# Designing a nanobody against a DUF1476 family protein

The target is a DUF1476 family protein from Rhodobacterales: MTTFDDREAAFENKFAHDETMKFAATARACKRVALWVARCLGMGREDAENYAQNLMMDDIHEAGHSDFMARLRQDLRGRIPDADLHRKMDEELATAMDEIQSDPSLNPA

The starting nanobody, numbered sequentially along its chain, is: EVQLVESGGGLVQPGGSLRLSCAASDYISSFIYMGWYRQAPGKGREFVAAIDSGGRTRYADSVKGRFTISRDNSKNTVYLQMNSLRAEDTAVYYCAALSSDDYAKLYWGQGTQVTVSS

Computed backbone of the complex, before any changes:
């Protein structure tokens, strides 16, 4: 017998799964954008990883990532137009979502 | 392939304490961070606390001063000490780990229930 409780659990499971994928895609995109910015700033490999790690820890709970983007813009100091930075973020978000949806090894339940 | 196993959840009265553990099947130094998220029924999953590979910590404002995250690299385990628990802390608590590789893969545990009820 499918009860109200069974339907409620099914909706909550779907919602939780979608949110997990959203967090994974966002984390993946944010790291890639931060590394890209670090390379634009001329950082070596180790410094670029530290840069990205610090930015991600500062923005770990912000869903919209406006502070993350503002910090990147501030660090770039106009070396890259704002529109190009936002386009890069949009591209990496789309790529990350596609990768996670098409490869189960990248998005464990 | 990385597995995260939470433990330590349970039923506790308001003002009480619990300690959650998250054991990882791989070296925890290989993650950018490990941390805890929670989800109350009918609500979205929200950030609680995180610790990075260098030991830097972050907390949600709602838990600052009451929760402490720590790690033990030799046991590949991250802990969440929860003090002064309130009814609004009731949720399923999920361990999460973000890989340091180019894939930036986010791993999740299956969750452990924490219930704060008088």
């Amino acid at each position: 017998m499918t009860t109200f409780d069974d339907r409620e659990a099914a909706f909550e499971n779907k919602f939780a799964h979608d949110e997990t994928m959203k967090f994974a895609a966002t984390a993946r995109a944010c790291k890639r954008v931060a590394l890209w910015v670090a390379r634009c700033l001329g950082m070596g490999r180790e410094d670029a990883e530290n840069y990205a790690q610090n930015l991600m820890m500062d923005d770990i709970h912000e869903a919209g990532h406006s502070d993350f983007m503002a910090r990147l813009r501030q660090d770039l100091r106009g070396r890259i137009p704002d529109a190009d930075l936002h386009r890069k973020m949009d591209e990496e978000l789309a790529t990350a979502m596609d990768e996670i949806q098409s490869d189960p090894s990248l998005n464990p339940a | 392939e990385v597995q995260l196993v939470e433990s330590g959840g349970g039923l506790v009265q308001p003002g009480g304490s619990l300690r959650l553990s998250c054991a990882a099947s791989d070296y925890i130094s290989s993650f950018i961070y490990m941390g805890w998220y929670r989800q109350a029924p009918g609500k979205g999953r929200e950030f609680v606390a995180a610790i990075d590979s260098g030991g830097r910590t972050r907390y949600a404002d709602s838990v600052k001063g009451r929760f402490t995250i720590s790690r033990d690299n030799s046991k590949n385990t991250v802990y969440l000490q929860m003090n002064s628990l309130r009814a609004e802390d009731t949720a399923v608590y999920y361990c999460a780990a973000l890989s340091s590789d180019d894939y930036a893969k986010l791993y999740w545990g299956q969750g452990t229930q924490v219930t704060v009820s008088s």

All structures and binding outcomes here are predictions from a computer model, not measurements.

## CDR2 and the target's Met57 and Asp58

Step 1 makes R58K in the binder's CDR2, and predicted binding is essentially unchanged. Arg58 lies against the target's Met57 and forms a salt bridge with its Asp58. Lysine keeps the Met57 contact, reaches the target's Ile60 and His61, and trades the salt bridge for a hydrogen bond to the Asp58 backbone. Elsewhere, binder Tyr107 loses touch with target Pro108. Either long, positive side chain seems to suit this spot. The starting design remains the parent, the best design so far and the one on which the next mutation is made.

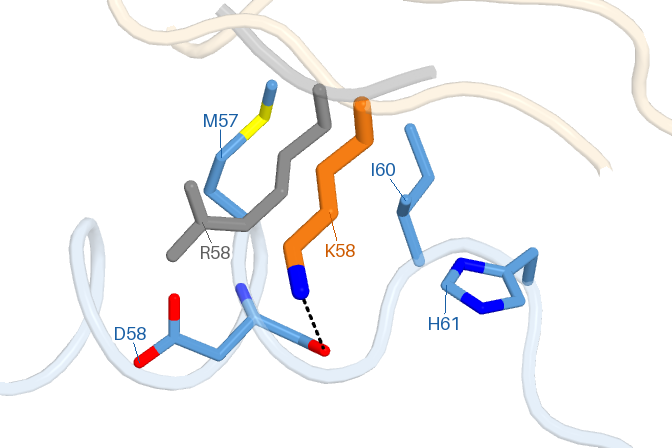
R58K beside target Met57, Asp58, Ile60 and His61, with the old side chain in gray, the new one in orange and target residues in blue. The close-ups each come from a single predicted structure, whose polar contacts are dashed; the text goes by what most predictions agree on, which may be fewer bonds.

## CDR3 along the target's Ala27 and Arg28

Step 2 tries L98F in CDR3, which scores far below the parent. Leu98 rests against the target's Ala27 and Met56, both in helices. With phenylalanine, the model finds no reliable binding arrangement, so there are no new contacts to interpret. A rigid ring may be too bulky for the space.

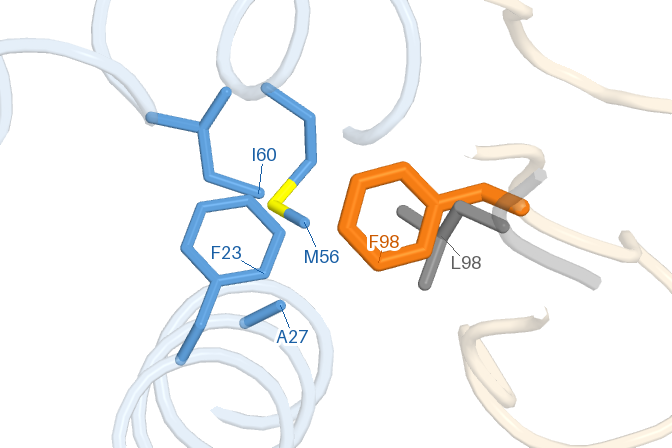
L98F with target Phe23, Ala27, Met56 and Ile60.

Step 3, L98W, is also expected to hurt greatly, and the complex is again too uncertain to read. Both aromatic replacements are hydrophobic, which suggests that size and shape limit what fits against target Ala27 and Met56. Leu98 stays.

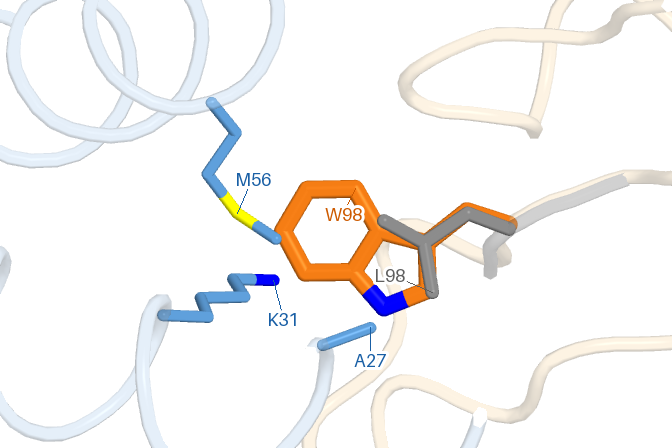
L98W overlaid on the parent's pose, with target Ala27, Lys31 and Met56.

Step 4 makes Y103N, further along CDR3, and predicted binding is improved. Tyr103 has a backbone hydrogen bond with the target's Arg28 and also leans against that residue and target Leu106. Asparagine retains only the hydrogen bond. Contacts from binder Arg56 to target Met57 and from binder Tyr107 to target Pro108 disappear too. These losses do not explain the gain, though a small polar residue may let the loop settle more easily. Y103N is carried forward.

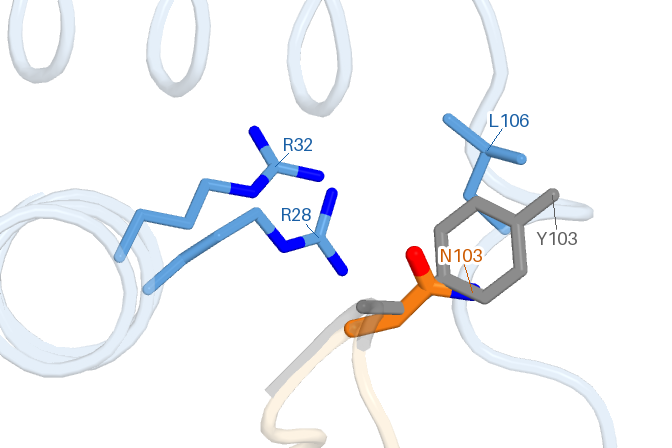
Y103N near the target's Arg28, Arg32 and Leu106.

## The loops around the target's Lys31 and Met57

Step 5 combines D52I in CDR2 with D102Q in CDR3, and the pair underperforms badly in silico. In this parent, binder Asp52 touches target Met57, while binder Asp102 sits near the like charge of target Glu49. On paper, isoleucine suits a methionine neighbor and glutamine removes a repulsion, yet the variant cannot be placed on the target with confidence. The loss cannot be assigned to either mutation alone, and both are dropped.

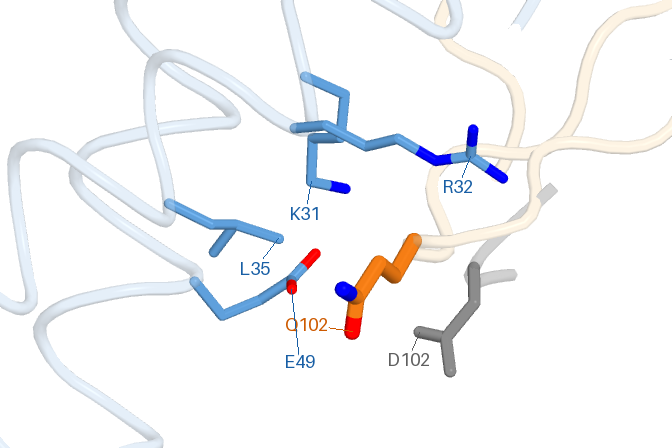
D102Q with target Lys31, Arg32, Leu35 and Glu49.

In step 6, the CDR3 mutation S100N scores about level with the parent. Ser100 uses its backbone to hydrogen-bond with the target's Lys31, whereas asparagine only grazes Lys31 and target Glu49. That particular bond may be dispensable, perhaps because neighboring binder Asp101 also holds Lys31. The parent keeps serine.

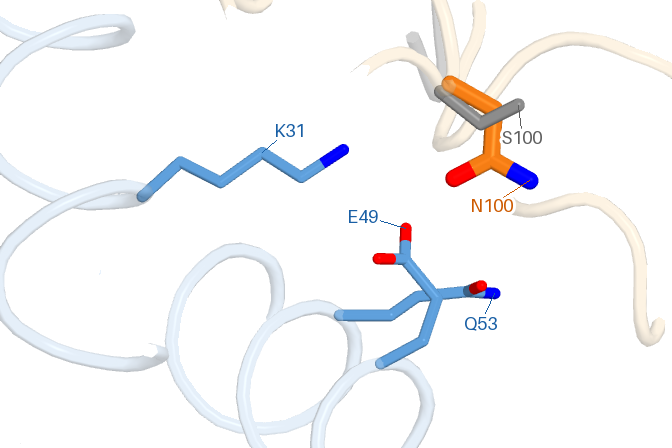
S100N beside target Lys31, Glu49 and Gln53.

Step 7 pairs D52G in CDR2 with A104G in CDR3, and predicted binding is sharply reduced. The glycines remove the side chains that meet target Met57, in the case of Asp52, and target Arg28 and Lys31, in the case of Ala104. No dependable complex emerges. Lost packing and looser loops are both plausible causes, but the two mutations cannot be separated here, and neither is kept.

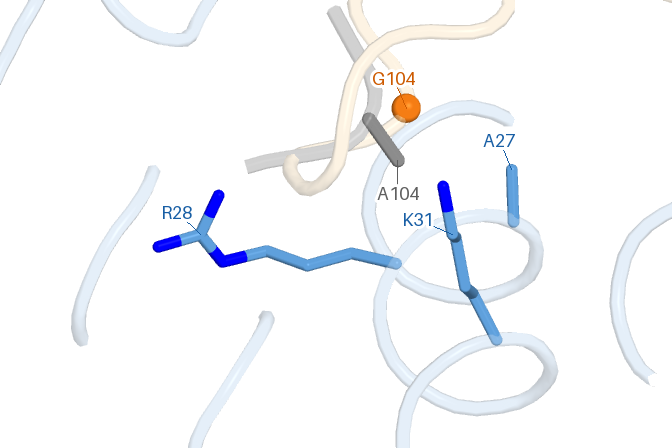
A104G with the target's Ala27, Arg28 and Lys31.

## CDR1 and the target helix from Gln53 to Ile60

Step 8 introduces I32G in CDR1, and it falls far below the parent in predicted binding. Ile32 spans the target's Lys31 and Gln53, touching two helical stretches at once. Glycine has no side chain to fill that space and makes the backbone more flexible. Either effect could be why the model no longer settles on a bound arrangement.

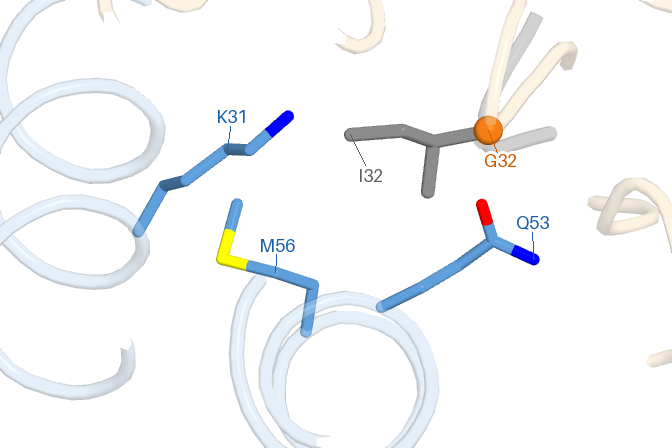
I32G with target Lys31, Gln53 and Met56.

Step 9 changes the next residue with Y33H, which is expected to hurt severely. Tyr33 lies on a hydrophobic patch formed by the target's Met57 and Ile60. The histidine variant gives no trustworthy contacts, but its smaller, more polar ring is probably a poor cover for that surface. Tyrosine is retained.

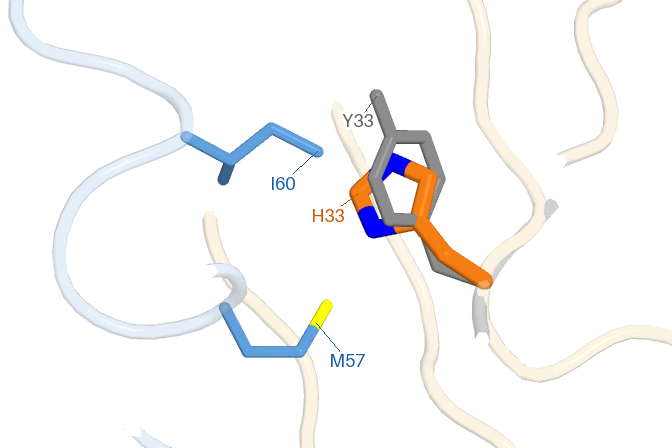
Y33H superimposed on the parent's pose, beside target Met57 and Ile60.

Step 10 makes I32M in CDR1 together with R58K in CDR2, and the combination outperforms the parent in silico. Met32 keeps the contacts with target Lys31 and Gln53 and extends to target Met56. Lys58 preserves arginine's packing against target Met57 and Ile60 and its salt bridge to Asp58, but gives up packing against Asp58 and a hydrogen bond to the Met57 backbone. Binder Asp52 now also touches and hydrogen-bonds with target Gln53.

Since R58K alone made little difference in step 1, the reach of the flexible methionine is the likelier source of the gain, although I32M is not tested alone. Both mutations enter the parent.

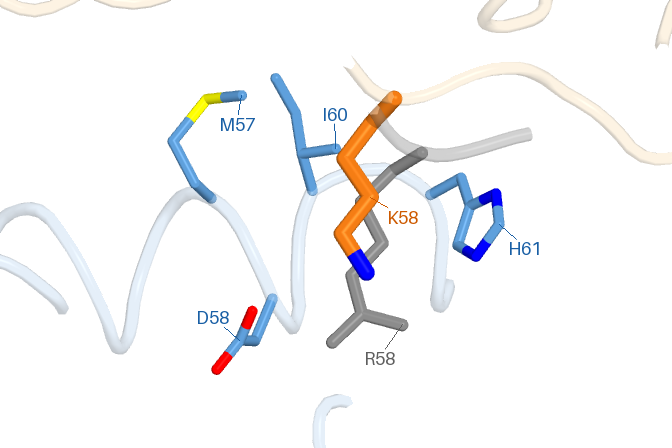
R58K among target Met57, Asp58, Ile60 and His61.

## CDR3 and the target's C-terminal end

Step 11, K105V in CDR3, is expected to help. Binder Lys105 hydrogen-bonds to the backbone of target Ser105 and touches target Leu106. Valine gives up the bond and nestles against both Leu106 and Pro108 of the target. Binder Tyr107 regains its contact with Pro108, while binder Ala104 loses contact with target Lys31. Leucine and proline present a nonpolar surface, which a compact hydrophobic side chain probably matches better than a long charged one. K105V is carried forward.

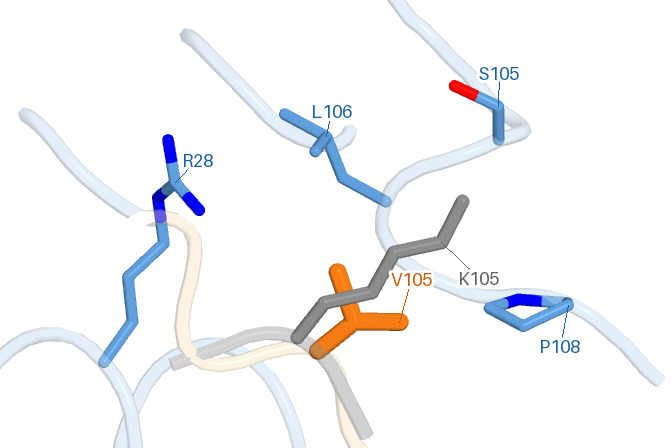
K105V with the target's Arg28, Ser105, Leu106 and Pro108.

## CDR1 and CDR2 over the target's Gln53 and Met57

Step 12 returns to CDR1 with Y33L, and predicted binding is reduced. Where tyrosine covers the target's Met57 and Ile60, leucine touches Met56 and Met57 and leaves Ile60 behind. The drop is milder than with histidine, though the parents differ. Together, the two variants suggest that this position needs both a nonpolar face and the reach of a large ring. Tyr33 stays.

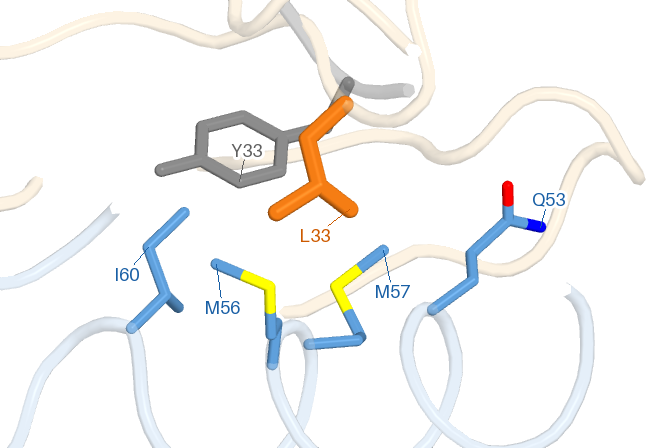
Y33L beside target Gln53, Met56, Met57 and Ile60.

Step 13 tests S53T in CDR2, with no clear effect on predicted binding. Serine and threonine both carry a hydroxyl group, and both hydrogen-bond to the target's Gln53. The extra methyl group finds no new partner, and the mutation is not adopted.

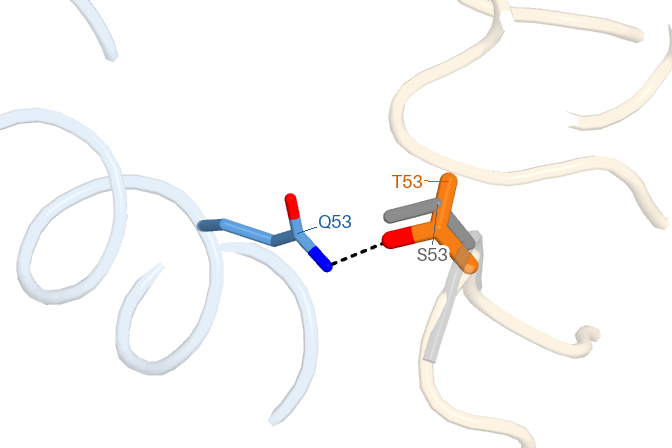
S53T next to target Gln53.

Step 14 puts S53R at the same position, and this too scores about the same as the parent. Arginine loses the hydrogen bond to target Gln53 and makes no lasting contact in its place. The bond therefore appears not to be essential, and the long side chain may simply point into solvent. Serine remains.

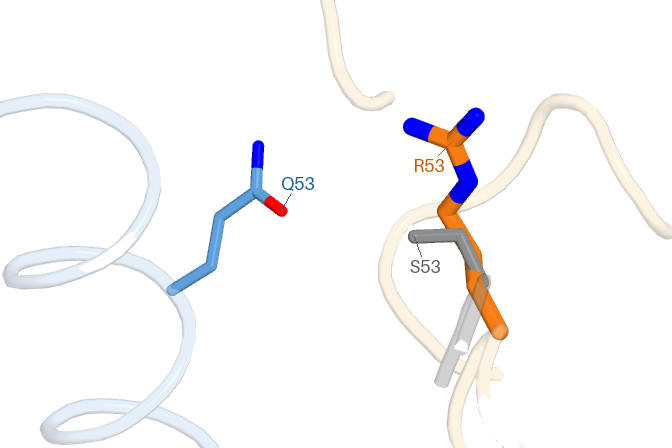
S53R with the target's Gln53.

Step 15 reverses an earlier CDR2 mutation with K58R, leaving predicted binding about unchanged. Both residues lie against target Met57 and Ile60 and form a salt bridge with target Asp58. Each offers a hydrocarbon stem and a positive tip, which likely makes them interchangeable. This strengthens the inference that Met32 drove the gain in step 10. The parent keeps Lys58.

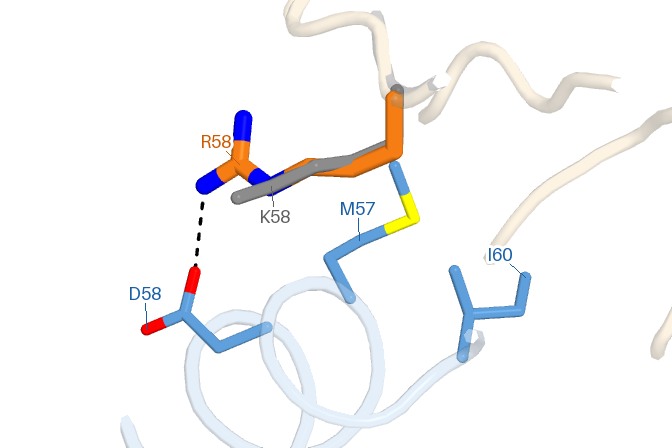
K58R beside target Met57, Asp58 and Ile60.

## Polar contacts at the target's Arg28 and Gln53

Step 16 makes N103L in CDR3, which underperforms the parent by a wide margin in silico. Asn103 meets target Arg28 through a backbone hydrogen bond that leucine could in principle also make, yet the variant has no reliably modelled position on the target. The contacts do not account for this. Because asparagine scores above both tyrosine and leucine, a small polar residue may favor the loop's shape or suit its exposure to water.

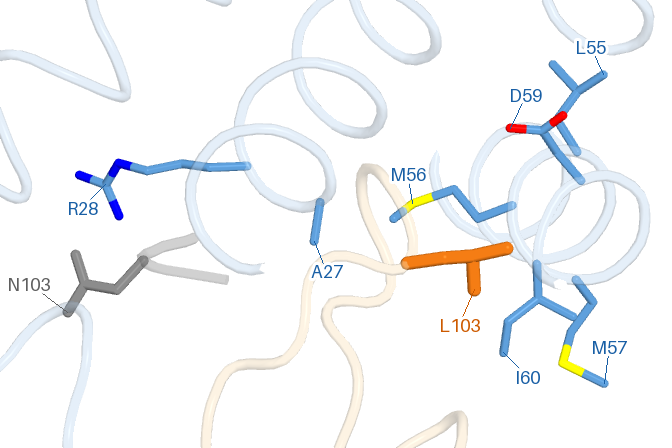
N103L laid onto the parent's pose, with target Ala27, Arg28, Leu55, Met56, Met57, Asp59 and Ile60.

In step 17, the CDR2 mutation S53G scores below the parent. The hydrogen bond to target Gln53 fades to a glancing contact, and binder Lys58 swaps its salt bridge with target Asp58 for a hydrogen bond to that residue's backbone. Losing the Gln53 bond is unlikely to be the whole reason, since S53R loses it at no evident cost. More plausibly, glycine loosens CDR2 and disturbs its other contacts. Ser53 is kept.

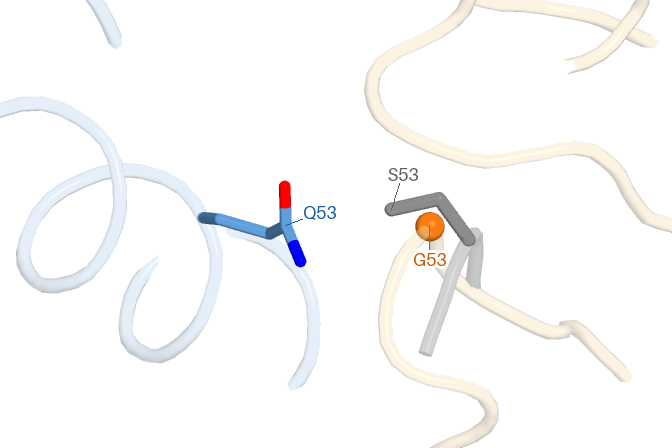
S53G near target Gln53.

Step 18 tries D52H, also in CDR2, and predicted binding is greatly reduced. Asp52 hydrogen-bonds to the target's Gln53 and sits against its Met57, while the histidine variant yields no convincing complex. The larger ring may crowd the site or fail to reproduce aspartate's bonding geometry. Changing Asp52 alone is thus enough for a large predicted loss. It may have contributed in steps 5 and 7, though this does not clear the partner mutations there.

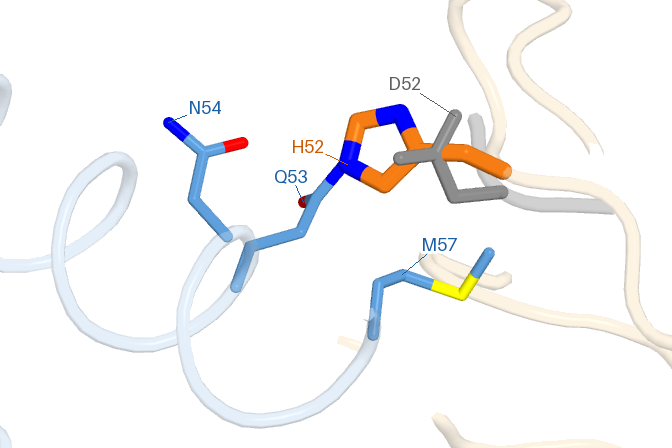
D52H overlaid on the parent's pose, with target Gln53, Asn54 and Met57.

## The whole interface

The best design is the one made in step 11, carrying I32M, R58K, Y103N and K105V. It scores far above the starting nanobody, and its interface is predicted with moderate confidence.

Its sequence is: EVQLVESGGGLVQPGGSLRLSCAASDYISSFMYMGWYRQAPGKGREFVAAIDSGGRTKYADSVKGRFTISRDNSKNTVYLQMNSLRAEDTAVYYCAALSSDDNAVLYWGQGTQVTVSS

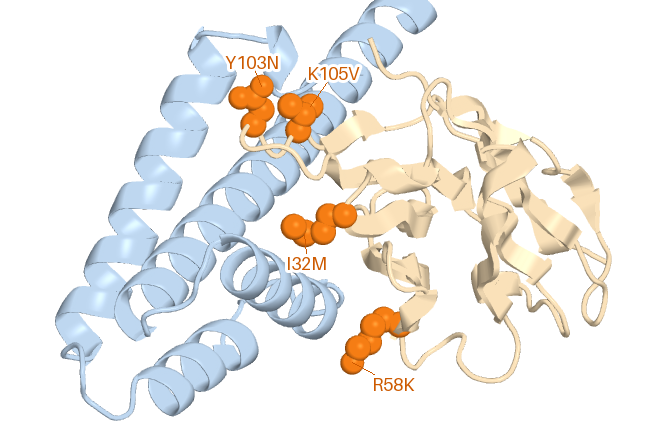
The final complex, with the target in pale blue, the binder in pale orange and the side chains that differ from the start as orange spheres.

The predictions favor a binder with closely fitted hydrophobic contacts at the center. These come from leucine at 98 against target Ala27, methionine at 32 reaching target Lys31, Gln53 and Met56, and tyrosine at 33 across target Met57 and Ile60. Toward the target's C-terminus, valine at binder position 105 is preferred to lysine against target Leu106 and Pro108. Binder Tyr37, Arg45, Leu106 and Trp108 gather around target Phe23, and binder Phe47 meets target Ile60 and His61, but these positions are not varied, so their preferences are unknown.

Among the binder's polar positions, the predictions favor aspartate at 52, facing target Gln53, and asparagine at 103, in a CDR3 stretch whose backbone bonds to target Arg28 and Lys31. Either lysine or arginine serves at 58, opposite target Asp58, and position 53 accepts serine, threonine or arginine.

The changes to avoid, on these predictions, are large aromatic rings at 98, glycine at 32 or 53, histidine or leucine at 33, replacement of Asp52, and bulky hydrophobic residues at 103.